The binder covered a surface of the target, a restriction endonuclease from Actinomycetes, formed by a strand near the start of the chain and the adjoining helices and loops.

Target sequence: MSGTHTVLYDPHGLIEAQLPLDRTPYEALVTAVLAWKDPHLETRDYEQIALQLTGHARAVAAGVQHHAAALPKNDGRGALAEVILREAARRLSAPPEGTARCAQNRARIVRALYTRLDRLTEALPADT

Starting sequence of the 64-residue minibinder: SVPPFDEFFKELAAEAIARGYKVKLDEFGVKAMGKTLEELLAAFKFVDRQTVIYYTEKIKEANQ

This is the structural model for those sequences.
């Protein structure tokens, strides 16, 4: 059945940014997208997967920005976060494409942003 | 101006309509019939989670 699942349209991550990050299901999606061996999904499915990942990436980026802004100016994690955020924003600026490649690229961005978020929120660094 | 807030409102209203909620645009622009903004956001989070699960399973089936 083609195109039957109804989806959330939040391409800028604005709705997600108002909510706690729903990390677990998105990490499962990222893992599945990156473990991909050449599945035959329809263009519309690839497009929707890329759209979901783009919105989530922007929501995670907002979290990264928030935590980075709370760090002391001499903390190198803040400078690195800025570089990663700028690069993520640049890569996400193009509309999502209905291709496996685009979906995988967007999944890698989500993963990279979560890696950054984890570094910003580690318990030992949070004591500083 | 309020372009980011206006876009947020448009996305929220469009999604509520797509889910079958009756949405009235009033002077505040965000209150669906019988729902608060928090209730609408929770419903959208639920739908977003179900969408992600759906595509995760679809990919896994396609990889088999």
């Amino acid at each position: 059945m083609s195109g039957t699942h109804t989806v959330l349209y939040d391409p800028h991550g604005l709705i997600e940014a108002q909510l706690p990050l729903d990390r677990t299901p998105y990490e499962a999606l990222v893992t599945a997208v990156l473990a991909w061996k050449d599945p035959h999904l329809e263009t519309r499915d690839y497009e929707q997967i890329a759209l979901q990942l783009t919105g989530h990436a922007r929501a995670v980026a907002a979290g990264v920005q928030h935590h980075a802004a709370a760090l002391p100016k001499n903390d190198g994690r803040g400078a690195l976060a800025e570089v990663i955020l700028r690069e993520a924003a640049r890569r996400l600026s193009a509309p999502p494409e209905g291709t496996a490649r685009c979906a995988q690229n967007r999944a890698r961005i989500v993963r990279a942003l979560y890696t950054r978020l984890d570094r910003l929120t580690e318990a030992l660094p949070a004591d500083t | 101006s309020v372009p980011p807030f206006d876009e947020f409102f448009k996305e929220l209203a469009a999604e509520a309509i797509a889910r079958g909620y009756k949405v009235k645009l009033d002077e505040f622009g965000v209150k669906a019939m019988g729902k608060t903004l928090e209730e609408l956001l929770a419903a959208f989070k639920f739908v977003d989670r179900q969408t992600v699960i759906y595509y995760t399973e679809k990919i896994k089936e396609a990889n088999q």

All structures and outcomes were computed, not measured, with each effect judged by comparing predicted interfaces. Each round edited the best binder so far, called the template, and was compared with it.

Round 1 changed arginine 49, which formed a salt bridge with target Asp22 and lay against Pro25, to phenylalanine. The variant was predicted to bind much more weakly. It could not be placed reliably on the target, perhaps because an aromatic ring cannot replace the charge pairing.

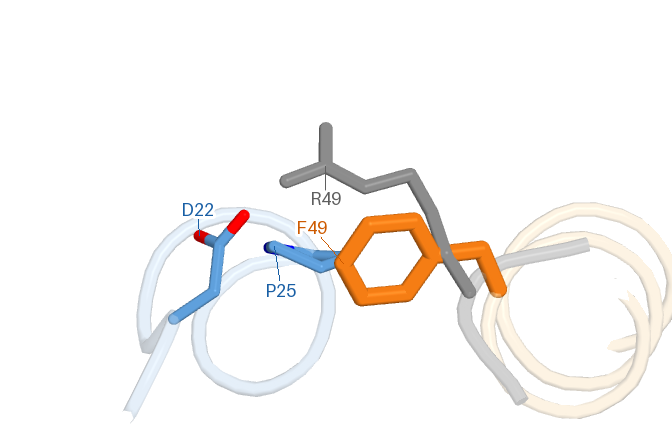
Arginine 49 (gray) to phenylalanine (orange), with target Asp22 and Pro25 (blue). Here and below, any dashes link polar atoms that lie close in one sampled model; the discussion ignores those that don't recur across predictions.

Round 2 changed lysine 45 to methionine, threonine 51 to asparagine and tyrosine 55 to arginine, all in the binder's second helix. The lysine had touched target Leu19 and Asp22, the threonine had hydrogen-bonded to His5 and Thr6, and the tyrosine had covered Asp45, Gln48 and Ile49. The result was a poorer predicted binder. The arginine paired with target Asp45, but the asparagine lost the threonine's hydrogen bonds and the methionine kept only Leu19, losses that may have outweighed the gain.

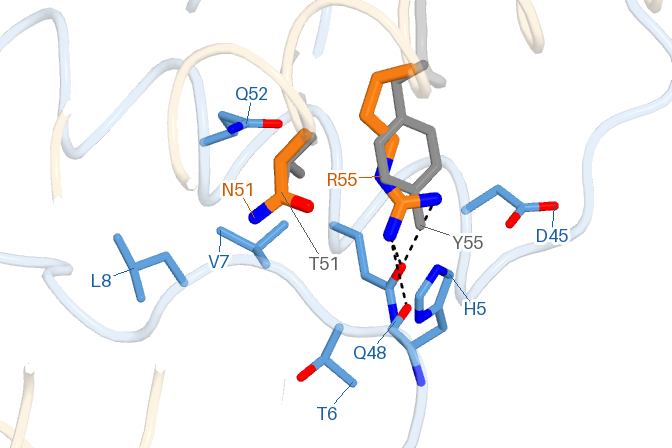
Tyrosine 55 to arginine and threonine 51 to asparagine, with target His5, Thr6, Asp45 and Gln48.

In round 3, valine 52, which rested against target Pro25, Tyr26 and Leu29, was changed to threonine. This design was predicted to bind much more tightly and became the template. Threonine kept those contacts and added a hydrogen bond to target Gln52 as the binder settled into a different position. A hydroxyl on a valine-sized side chain probably suited this partly polar site.

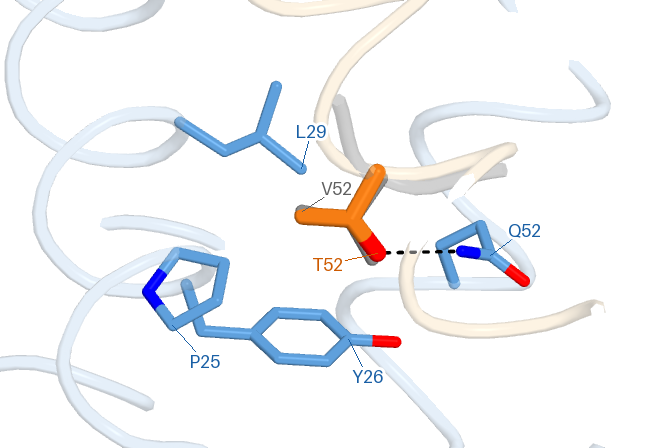
Valine 52 to threonine, with target Pro25, Tyr26, Leu29 and Gln52.

Round 4 combined phenylalanine 5 to leucine, aspartate 26 to valine and lysine 45 to alanine. The phenylalanine had contacted target Arg44, the aspartate had no steady partner, and the lysine had grazed Leu19. The combination came out ahead in the prediction and was carried forward. Leucine retained target Arg44, alanine sat against Leu19, and valine, on the binder's first strand, reached Leu8. Added nonpolar contact may have helped, though no edit was tested alone.

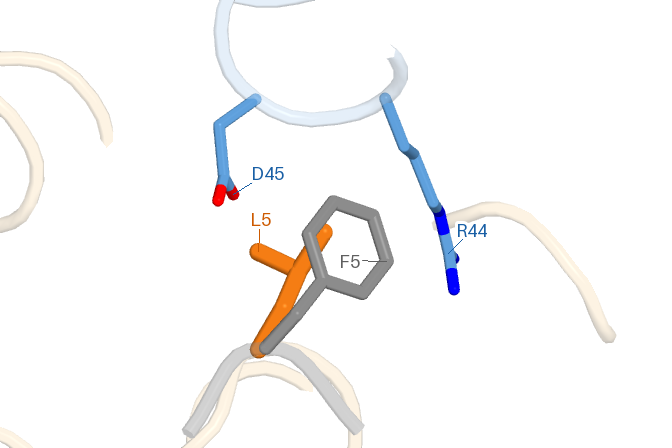
Phenylalanine 5 to leucine, with target Arg44 and Asp45.

Round 5 changed threonine 36 to tyrosine, threonine 51 to histidine and threonine 52 to isoleucine. The first had skimmed target His5, the second had touched Gln52, and the third had hydrogen-bonded to it. Together the edits were predicted to impair binding severely. No reliable complex emerged, possibly reflecting the added bulk or the missing hydroxyl at binder position 52.

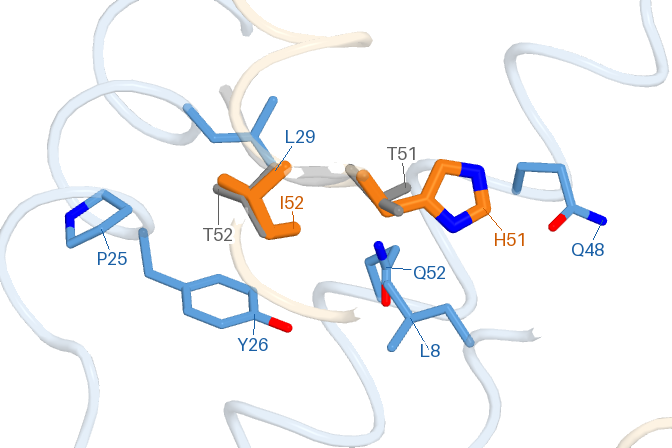
Threonine 52 to isoleucine and threonine 51 to histidine, with target Tyr26, Leu29 and Gln52.

Round 6 changed only threonine 36, a loop residue in faint contact with target His5, to glutamine. This was predicted to be highly damaging. Glutamine found no steady partner, and the binder moved, losing its second strand's contacts with target Thr6 and Val7. The threonine's slight contact did not explain so large an effect, though it may have shaped the loop.

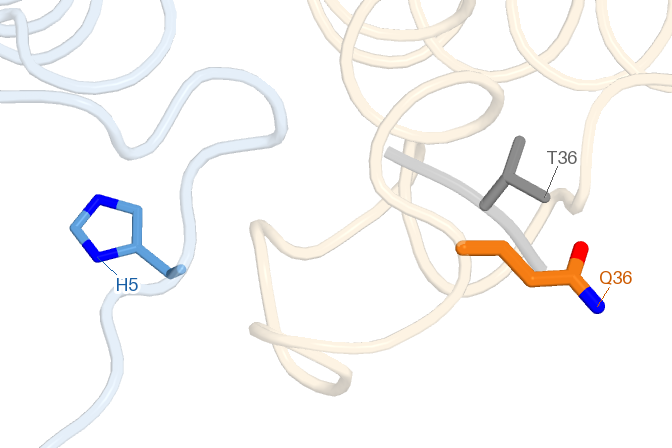
Threonine 36 to glutamine, with target His5.

Round 7 brought together lysine 31 to tryptophan, leucine 41 to tyrosine and phenylalanine 44 to histidine. On the target, the lysine had touched Thr6, the leucine Ile15, Gln18 and Leu19, and the phenylalanine Val7, Asp10, Ile15, Glu16 and Leu19. The variant came out behind in the prediction. Tryptophan and tyrosine preserved the earlier contacts, whereas histidine kept only target Val7 and Ile15, suggesting that a smaller, polar ring filled this patch less well.

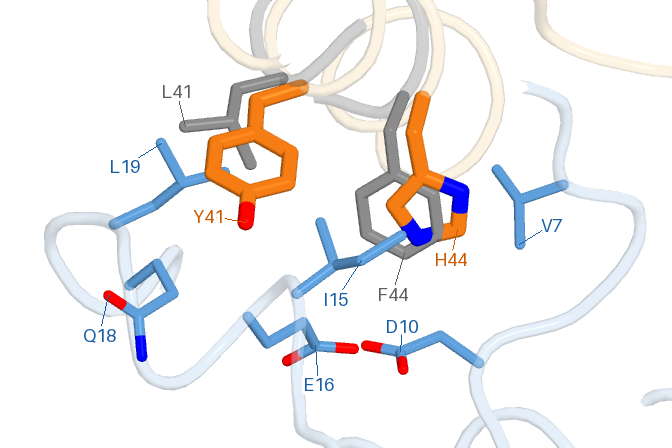
Phenylalanine 44 to histidine and leucine 41 to tyrosine, with target Val7, Ile15, Gln18 and Leu19.

Round 8 changed alanine 32 to serine, leucine 40 to methionine and arginine 49 to serine. The alanine had shared a backbone hydrogen bond with target Val7, the leucine had covered His5 through Val7, and the arginine had paired with Asp22. This gave a much poorer predicted binder. It shifted and lost all these interactions, so both the strand pairing and the salt bridge were plausible contributors.

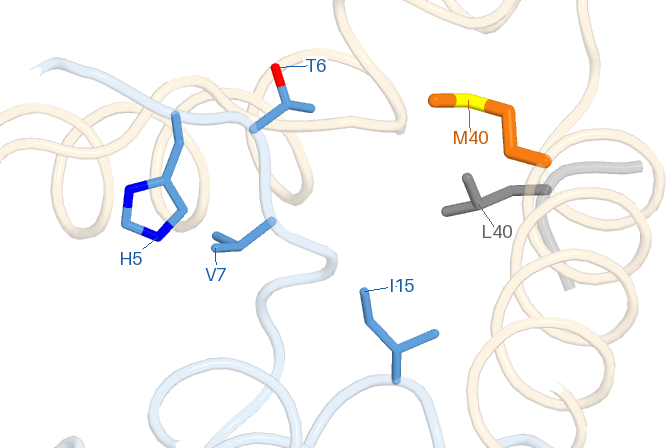
Leucine 40 to methionine, with target His5, Thr6, Val7 and Ile15.

The edits in round 9 were phenylalanine 28 to glycine, leucine 40 to phenylalanine and aspartate 48 to lysine. The original phenylalanine had bonded through its backbone to target Tyr9, the leucine had covered the target strand, and the aspartate had hydrogen-bonded to Tyr26 and Gln52 near the like-charged Glu16. The design was predicted to bind more weakly. Lysine kept those hydrogen bonds and gained a salt bridge with target Glu16, but the Tyr9 bond disappeared. A looser loop or a bulkier residue over the strand may have offset the charge match.

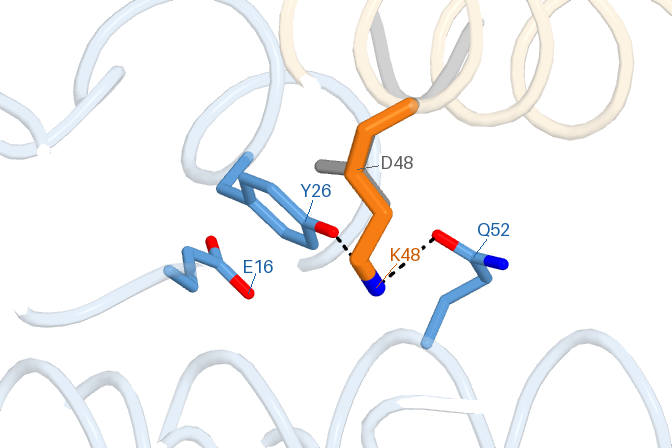
Aspartate 48 to lysine, with target Glu16, Tyr26 and Gln52.

Round 10 changed lysine 31 to isoleucine, phenylalanine 44 to tyrosine and threonine 52 to lysine. Their target partners had included Thr6, the patch around Ile15, and Gln52, respectively. The set came out far behind in the prediction. Isoleucine added target Leu8, but tyrosine lost Glu16 and Leu19, and the new lysine lost Leu29 and Gln52. Binder Asp48 also lost its bond to that glutamine, consistent with a disturbed polar network.

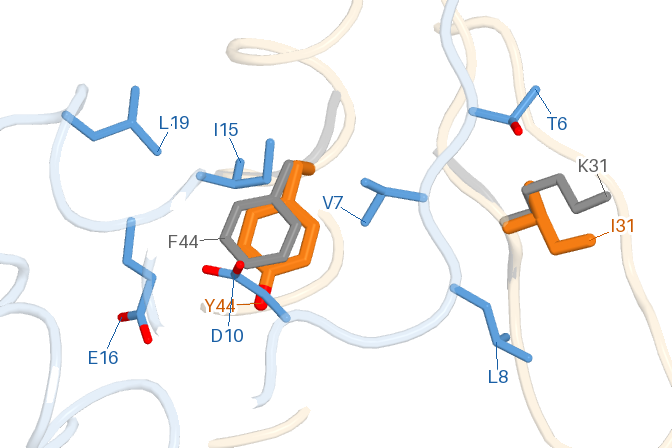
Phenylalanine 44 to tyrosine and lysine 31 to isoleucine, with target Thr6, Leu8, Ile15 and Leu19.

In round 11, leucine 37, which only brushed target His5 and Gln18, was changed to lysine. The edit was predicted to be tolerated, with no clear gain, and was not kept. Lysine hydrogen-bonded to target Gln18, a bond perhaps worth little at the rim of the interface.

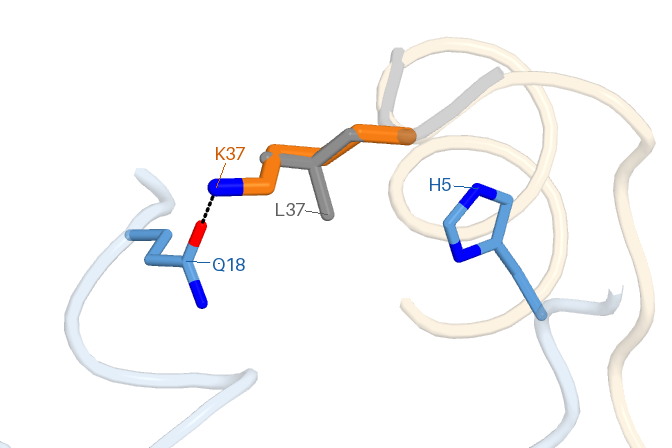
Leucine 37 to lysine, with target His5 and Gln18.

Round 12 combined valine 30 to alanine, aspartate 48 to isoleucine and lysine 60 to asparagine. The valine had lightly touched target Val7 and Leu8, the aspartate had bonded to Tyr26 and Gln52, and the lysine had grazed Ala32. Much weaker binding was predicted. The binder moved, and although isoleucine still met target Tyr26, only its backbone bonded to Gln52. Losing the carboxylate's hydrogen bonds was a likely contributor.

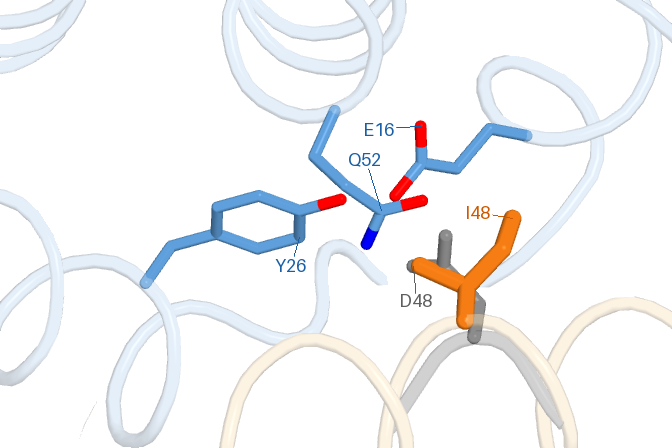
Aspartate 48 to isoleucine, with target Glu16, Tyr26 and Gln52.

Round 13 changed leucine 37, still loosely beside target His5 and Gln18, to phenylalanine. Predicted binding was essentially unchanged, and the template stood. The ring lay against target Ile15 and Gln18, again suggesting that extra contact here counted for little.

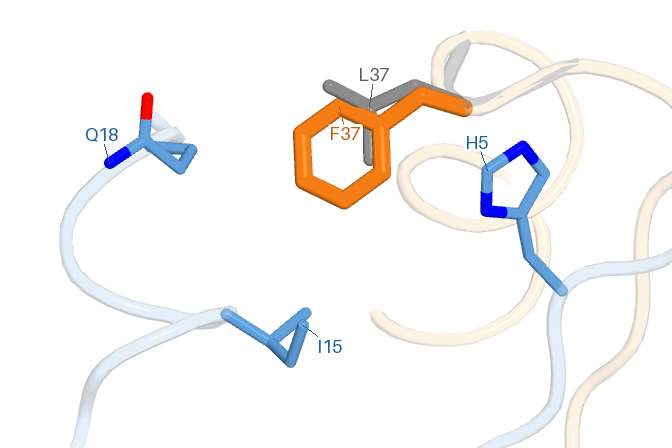
Leucine 37 to phenylalanine, with target His5, Ile15 and Gln18.

Round 14 changed valine 30, in marginal contact with target Val7 and Leu8, to isoleucine. The variant came out level in the prediction and was not adopted. Contact remained just as light, so the extra carbon apparently added nothing useful.

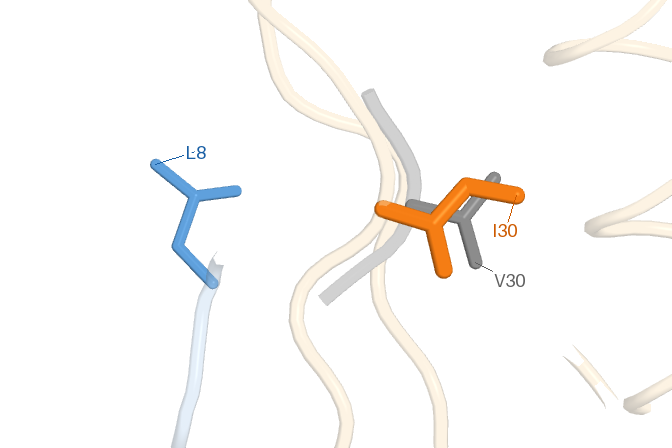
Valine 30 to isoleucine, with target Leu8.

In round 15, phenylalanine 28, whose backbone bonded to target Tyr9, was changed to tyrosine. This was predicted to be neutral, leaving the template in place. The bond persisted, presumably because it did not involve the ring.

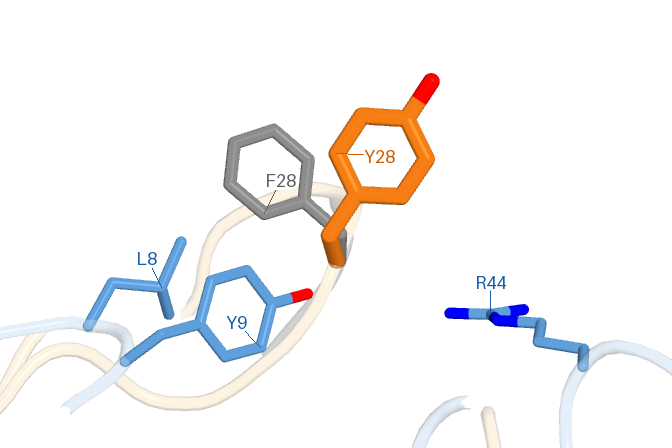
Phenylalanine 28 to tyrosine, with target Leu8, Tyr9 and Arg44.

Round 16 changed tyrosine 55, which hydrogen-bonded to target Asp45 and lay over Gln48 and Ile49, to leucine. The edit was predicted to be advantageous and entered the template. Leucine gave up target Asp45 but nestled among Gln48, Ile49 and Gln52, while binder Leu5 and Phe9 also reached target Gln48. A compact hydrophobic side chain may have allowed a closer fit.

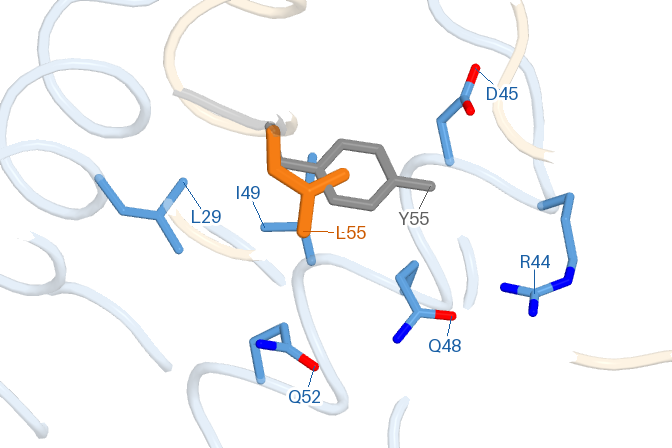
Tyrosine 55 to leucine, with target Asp45, Gln48, Ile49 and Gln52.

Round 17 changed leucine 40 to histidine, aspartate 48 to histidine and threonine 52 to phenylalanine. The leucine had covered the target strand, and the other two had each hydrogen-bonded to target Tyr26 and Gln52. The edits were predicted to be very damaging. Binder His48 bonded to target Glu16 and Tyr26, but the bonds to Gln52 vanished and binder His40 left the strand. Either loss could have contributed.

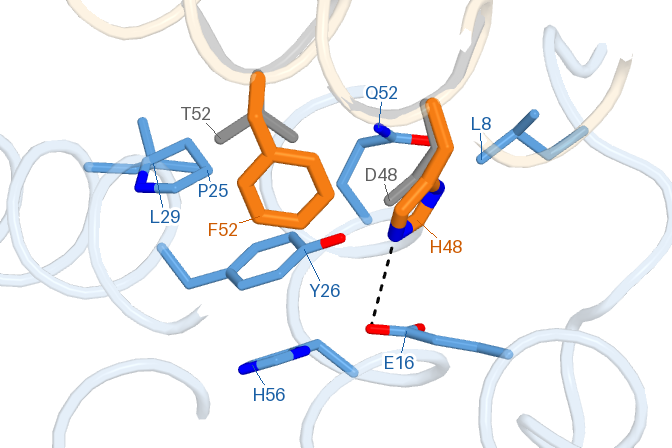
Threonine 52 to phenylalanine and aspartate 48 to histidine, with target Glu16, Tyr26, Leu29 and Gln52.

Round 18 combined glycine 34 to leucine, leucine 55 to methionine and threonine 56 to phenylalanine. The glycine had paired with the backbone of target His5, the leucine had touched Gln48, Ile49 and Gln52, and the threonine had bonded to the Leu29 backbone. The variant was a far poorer predicted binder. Methionine and phenylalanine still contacted the target helices, but the bonds to the backbone of target His5, Val7 and Leu29 were gone. A side chain in place of glycine may have pried the strands apart.

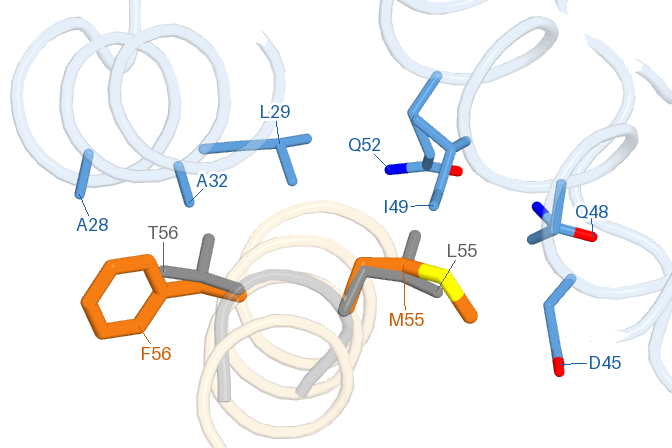
Leucine 55 to methionine and threonine 56 to phenylalanine, with target Ala28, Leu29, Ala32 and Ile49.

Round 19 changed leucine 55, seated among target Gln48, Ile49 and Gln52, to serine. This was predicted to impair binding greatly. No dependable placement was obtained, and serine was probably too small and polar to replace the leucine's packing.

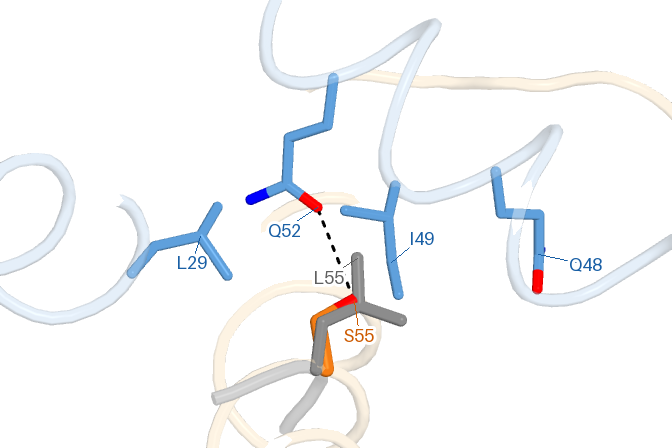
Leucine 55 to serine, with target Leu29, Gln48, Ile49 and Gln52.

The best design was that of round 16, predicted to bind much more tightly than the start, with a confidently modelled interface. It carried phenylalanine 5 to leucine, aspartate 26 to valine, lysine 45 to alanine, valine 52 to threonine and tyrosine 55 to leucine.

Final sequence: SVPPLDEFFKELAAEAIARGYKVKLVEFGVKAMGKTLEELLAAFAFVDRQTTIYLTEKIKEANQ

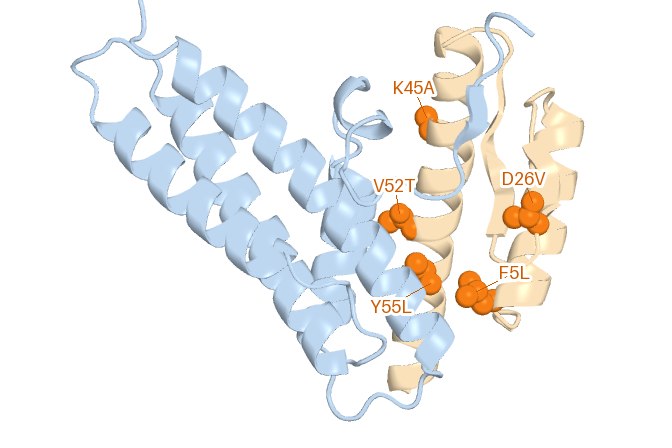
The final complex, with the target pale blue, the binder pale orange and side chains differing from the start as orange spheres.

The predictions most clearly favored a small hydroxyl-bearing residue at binder position 52, bonding to target Tyr26 and Gln52, a medium-sized hydrophobic residue at 55, against target Ile49, and arginine at 49, opposite target Asp22. Combined edits gave less direct support for the binder's carboxylate at Asp48, its nonpolar Leu40 and Phe44, and its small Ala32 and Gly34, whose backbones paired with the target strand. Binder positions 28 and 30 accepted conservative edits, and 37 accepted a charge or a ring, all without gain. The predictions disfavored replacing binder Thr36, placing a small polar residue at 55, and combinations that put bulk at 52 or disrupted the strand pairing.